The target is antibiotic biosynthesis monooxygenase.

Target sequence: MFIVHVDFDVAPQDRPHALAVLRMEVEDVRALPGCRSFAPYPDPANPSRISIVHEWETTEAFAAYAASEAFARSGEELRPLMTAPPSSRRFDATLIEDRA

Starting nanobody, numbered sequentially along its chain: QVQLQESGGGLVQAGGSLRLSCAASGNIFRIYSEGWYRQAPGKEREFVAAINRKGNTEYADSVKGRFTISRDNAKNTVYLQMNSLKPEDTAVYYCASGVKKYWGQGTQVTVSS

None of these binders has been made or tested, and every structure and binding effect is a computed prediction.

The first mutant combines N56->R and E58->D in the binder's CDR2. N56 rests on the target's M24 and hydrogen-bonds to its backbone, while E58 lies against the target's A20, R23 and M24. The mutant's predicted binding is stronger than the starting design's. R56 forms salt bridges with the target's E27 and D28, and D58 forms one with R23. Better charge pairing probably helps, though neither mutation can be credited alone. Both are carried forward.

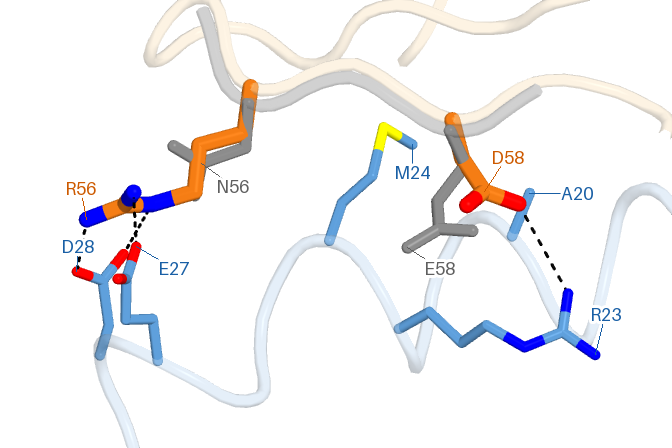
N56->R and E58->D near the target's R23, M24, E27 and D28, with old side chains gray, new ones orange and target residues blue. Only one of the repeated predictions is pictured each time, with dashes for its possible hydrogen bonds; the discussion ignores those that don't recur across predictions.

G35->A adds a methyl group in CDR1, where the glycine only grazes the target's H17. Of the best design so far and this mutant, the better predicted binder is the mutant. Alanine is just as marginal a contact, although the binder's I31 gains a backbone hydrogen bond to the target's R73. Local contacts don't explain the gain; perhaps alanine steadies the backbone. A35 stays.

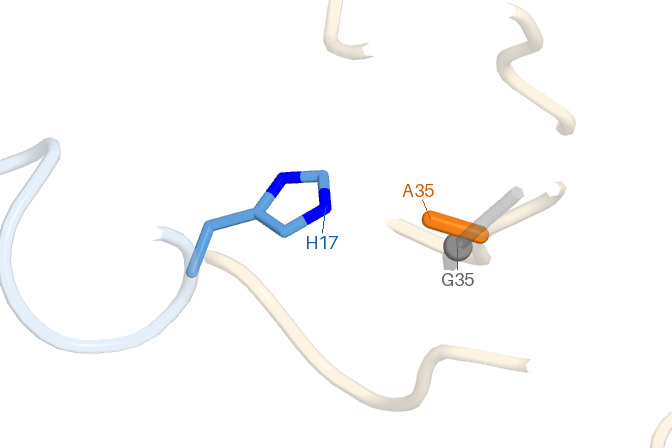
G35->A beside the target's H17.

D58->Y replaces the aspartate paired with the target's R23. Carrying it, the binder forms a weaker predicted interaction than the best design so far. Tyrosine keeps the same neighbors, but the salt bridge becomes a hydrogen bond, and the binder's I31 loses its bond. A neutral ring is probably a poorer partner for arginine here, so D58 remains.

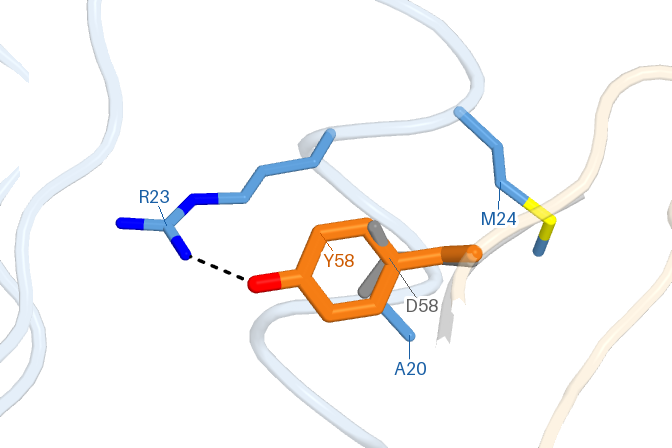
D58->Y with the target's A20, R23 and M24.

I31->T changes the CDR1 residue whose backbone bonds to the target's R73. This mutant is expected to engage the target as strongly as the best design so far. Threonine makes no lasting contact, and the binder's K54 ends up near the similarly charged R73. The backbone bond appears dispensable, but with nothing gained, I31 is retained.

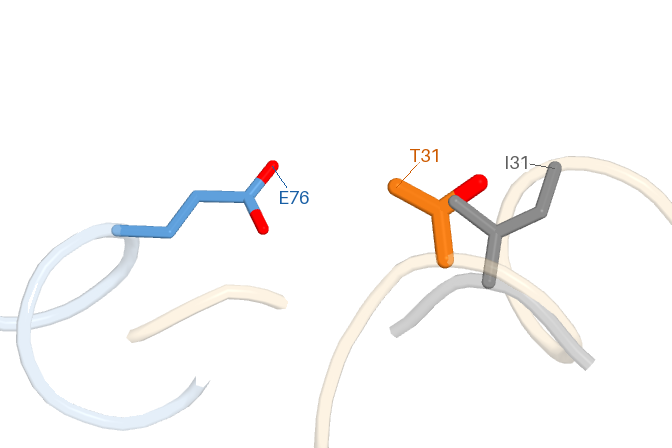
I31->T with the target's E76.

S33->N and V99->D come together. In CDR1, S33 hydrogen-bonds to the target's E77; in CDR3, V99 sits against the target's H17, E77 and L81. Predicted binding is weaker than that of the best design so far. N33 bonds to E77 only through the backbone, D99 loses H17 and puts a negative charge beside E77, and the binder's I31 bond disappears. Repulsion and the loss of serine's hydroxyl could each contribute, and neither mutation is kept.

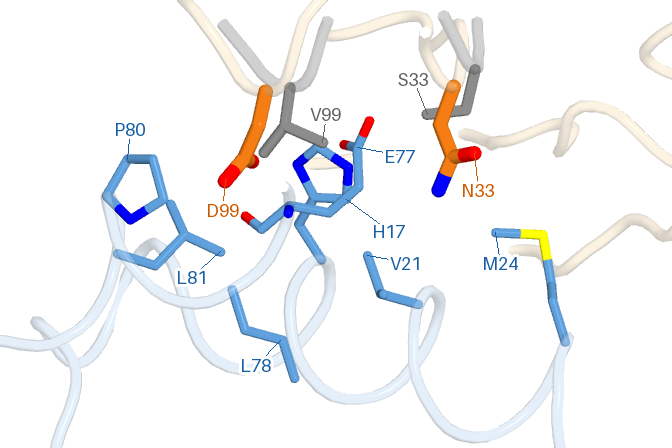
S33->N and V99->D near the target's H17, E77 and L81.

K100->R swaps the CDR3 lysine that forms a salt bridge with the target's D14. Between this mutant and the best design so far, the prediction favors neither. Arginine preserves the bridge and lies closer along D14, while the binder's I31 bond is lost again. The two basic side chains seem interchangeable, and lysine stays.

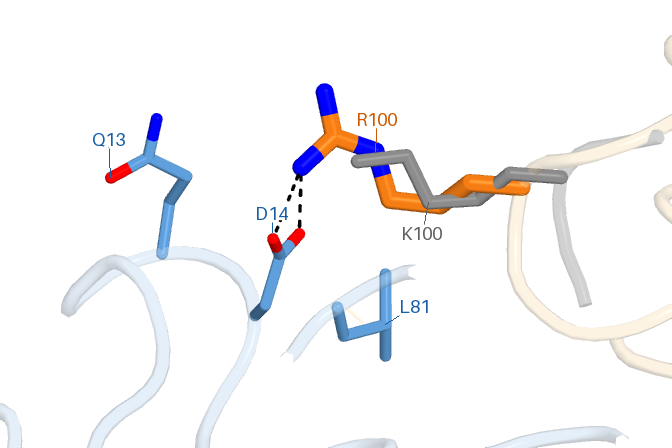
K100->R near the target's Q13, D14 and L81.

A50->R alters a CDR2 alanine that touches the target's M24. With it, the predicted interaction is far weaker than that of the best design so far. The binder cannot be placed reliably on the target, so there are no new contacts to read. A long, charged side chain probably has no room against the methionine, and alanine is kept.

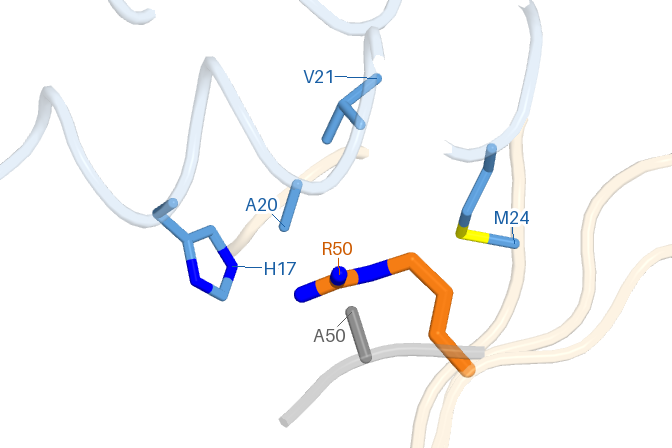
A50->R among the target's H17, A20, V21 and M24.

V99->N and K100->L change neighbors in CDR3: the valine against the target's H17, E77 and L81, and the lysine paired with its D14. The mutant is predicted to engage the target more strongly than the best design so far. N99 just brushes the target's E76, E77 and P80, L100 settles against H17, and the binder's Y32 gains contact with E76. The new fit apparently outweighs the lost salt bridge, though the two mutations' shares are unknown. Both are carried forward.

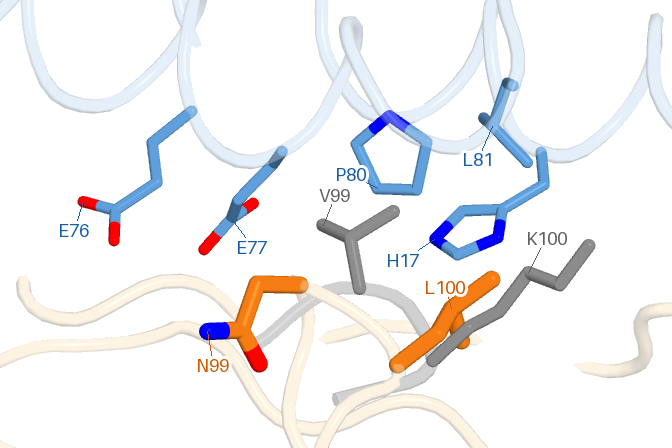
V99->N and K100->L near the target's H17, E76, E77 and P80, with the old binder laid onto the new pose.

S33->K replaces a serine that now bonds to the target's E77 through both side chain and backbone. Computed binding is far weaker than for the best design so far. Lysine forms salt bridges with the target's E25 and E77, but the serine's hydrogen bonds are gone, and the binder's Y32 and D58 lose close contact with E76 and R23, respectively. The long side chain may disturb the surrounding fit more than its charge repays. S33 stays.

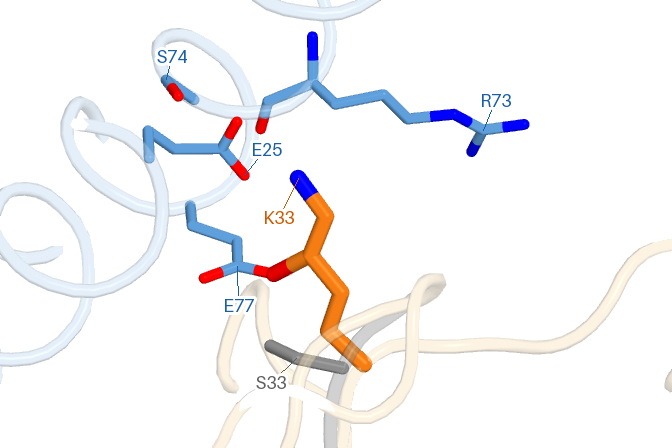
S33->K with the target's E25, R73, S74 and E77.

K54->H and D58->S change two CDR2 residues that form salt bridges, with the target's D28 and R23 respectively. The best design so far is the better predicted binder of the two. H54 hardly reaches D28, and S58 touches only the target's A20. Losing both charge pairs is the likely cost, although it can't be divided between them. Neither mutation is adopted.

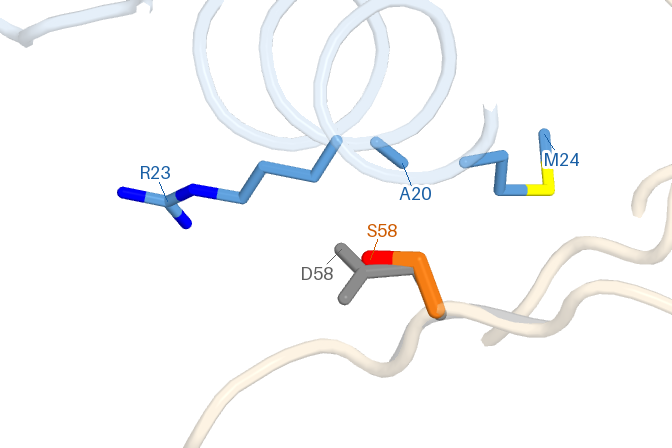
D58->S with the target's A20, R23 and M24.

Y32->W and S33->E alter the CDR1 residues that hydrogen-bond to the target's E76 and E77. Carrying both, the binder makes a weaker modelled interaction than the best design so far. W32 leaves E76 and only skims the target's R73. E33 gains a salt bridge with R73 but sits beside the negative E77. This acidic stretch probably suits the original hydroxyl groups better, and both original residues stay.

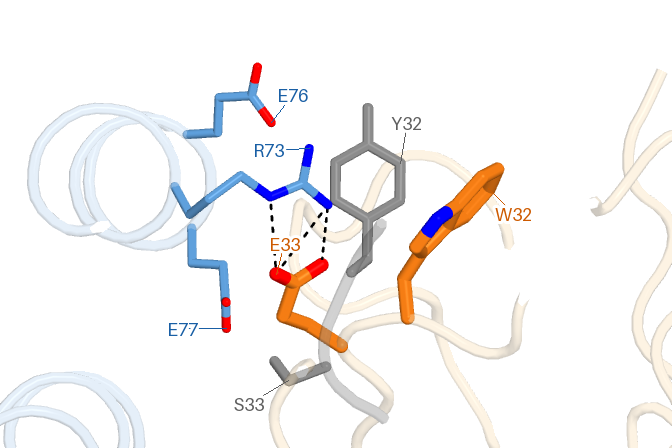
Y32->W and S33->E near the target's R73, E76 and E77.

S33->G is paired with G98->Y. The serine bonds to the target's E77, while the CDR3 glycine lightly touches its H17 and E77. The mutant is expected to engage the target far less strongly than the best design so far. G33 has no stable contact. Y98 reaches the target's V21 and E77, but the binder's Y32, A50 and R56 lose close contact with E76, M24 and E27, respectively. The ring may wedge the surfaces apart, the missing serine bonds may loosen them, or both. The pair is dropped.

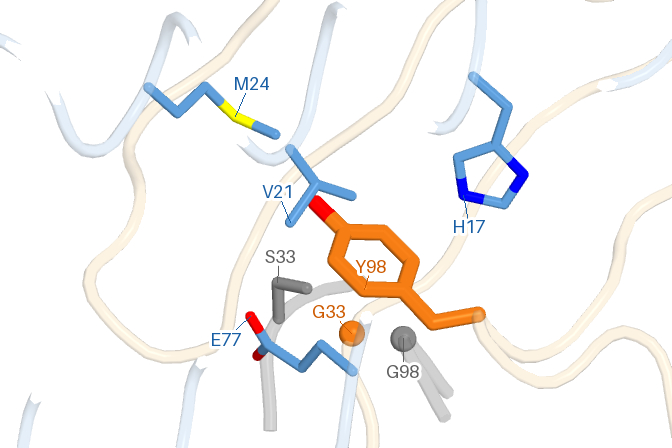
S33->G and G98->Y near the target's H17, V21, M24 and E77.

N52->K replaces a CDR2 asparagine that lies against the target's M24 and hydrogen-bonds to its backbone. Predicted binding falls far below that of the best design so far, and no trustworthy arrangement of the complex emerges. Lysine probably cannot reproduce the short amide's fit and backbone bond, so N52 remains.

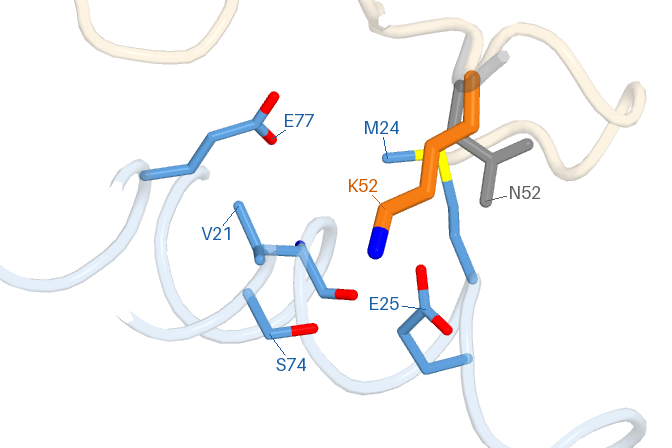
N52->K near the target's V21, M24 and E25, with the mutant laid onto the earlier design's pose.

N52->I and D58->Y change the binder's partners for the target's M24 backbone and R23 side chain. Of the two designs, the best so far is by a wide margin the better predicted binder. The mutant's position on the target is uncertain. D58->Y was already unfavorable alone in an earlier design, and isoleucine's side chain cannot hydrogen-bond, so both may contribute. Neither is kept.

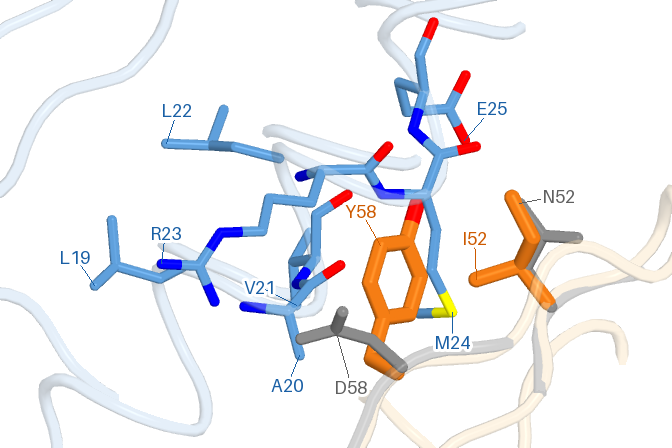
N52->I and D58->Y near the target's A20, R23 and M24, with the mutant laid onto the earlier design's pose.

G98->H changes only the glycine that skirts the target's H17 and E77. With histidine there, the computed interaction is weaker than that of the best design so far. H98 finds no consistent partner, the binder's Y32 loses close contact with the target's E76, and S33 loses its backbone bond to E77. As with tyrosine, a ring here seems to unsettle CDR1's contacts, and glycine stays.

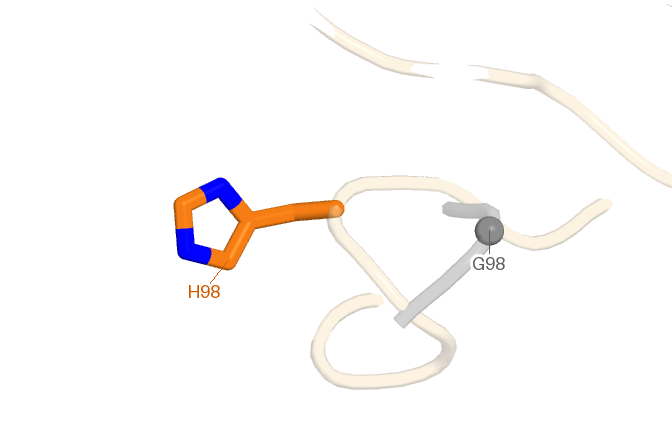
G98->H with the old binder laid onto the new pose and no target residue close enough to draw.

N52->L and K54->R replace the asparagine bonded to the target's M24 and the lysine paired with its D28. This mutant is predicted to engage the target far less strongly than the best design so far, and it yields no dependable bound structure. Arginine preserves the positive charge, and the other N52 replacements fared similarly, so leucine is the likelier cause, though it isn't tried alone. Both are discarded.

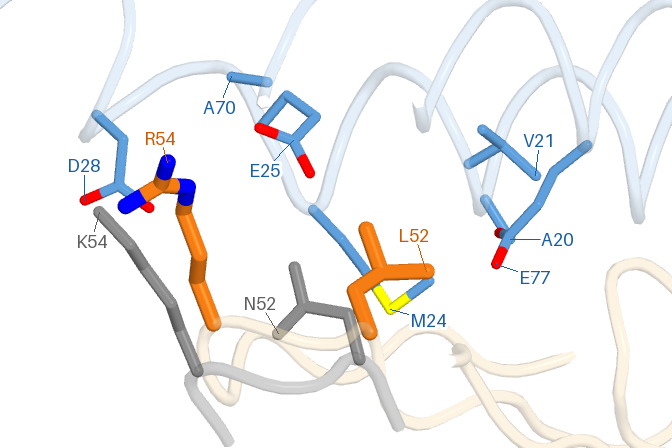
N52->L and K54->R near the target's M24, E25 and D28, with the mutant laid onto the earlier design's pose.

The best design overall carries G35->A, N56->R, E58->D, V99->N and K100->L. Its interface is modelled with confidence, and its predicted binding is far stronger than the starting design's.

Final sequence: QVQLQESGGGLVQAGGSLRLSCAASGNIFRIYSEAWYRQAPGKEREFVAAINRKGRTDYADSVKGRFTISRDNAKNTVYLQMNSLKPEDTAVYYCASGNLKYWGQGTQVTVSS

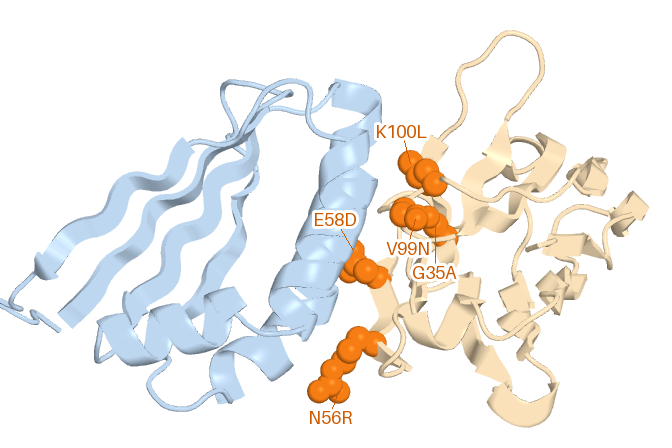
The final complex, with the target pale blue, the binder pale orange and side chains that differ from the start as orange spheres.

Against this target, the predictions favor a close fit around its M24, flanked by matched charges. On the binder, that means a small A50, the short amide of N52 bonded to M24's backbone, basic residues at 54 and 56 facing the target's D28 and E27, and aspartate at 58 facing its R23.

They also favor neutral hydrogen-bond donors, the binder's Y32 and S33, opposite the target's E76 and E77. The binder's framework Y37 and F47, never varied, cover the target's H17 along with L100. Alanine is preferred to glycine at binder position 35, and N99 with L100 is preferred to the original pair, even without a salt bridge to the target's D14.

The changes to avoid are a long, charged residue at binder position 50, rings at 98, replacements for S33 or N52, neutral substitutes for D58, and probably extra negative charge beside the target's E77. In these predictions, a new salt bridge is worth having only when the surrounding fit survives.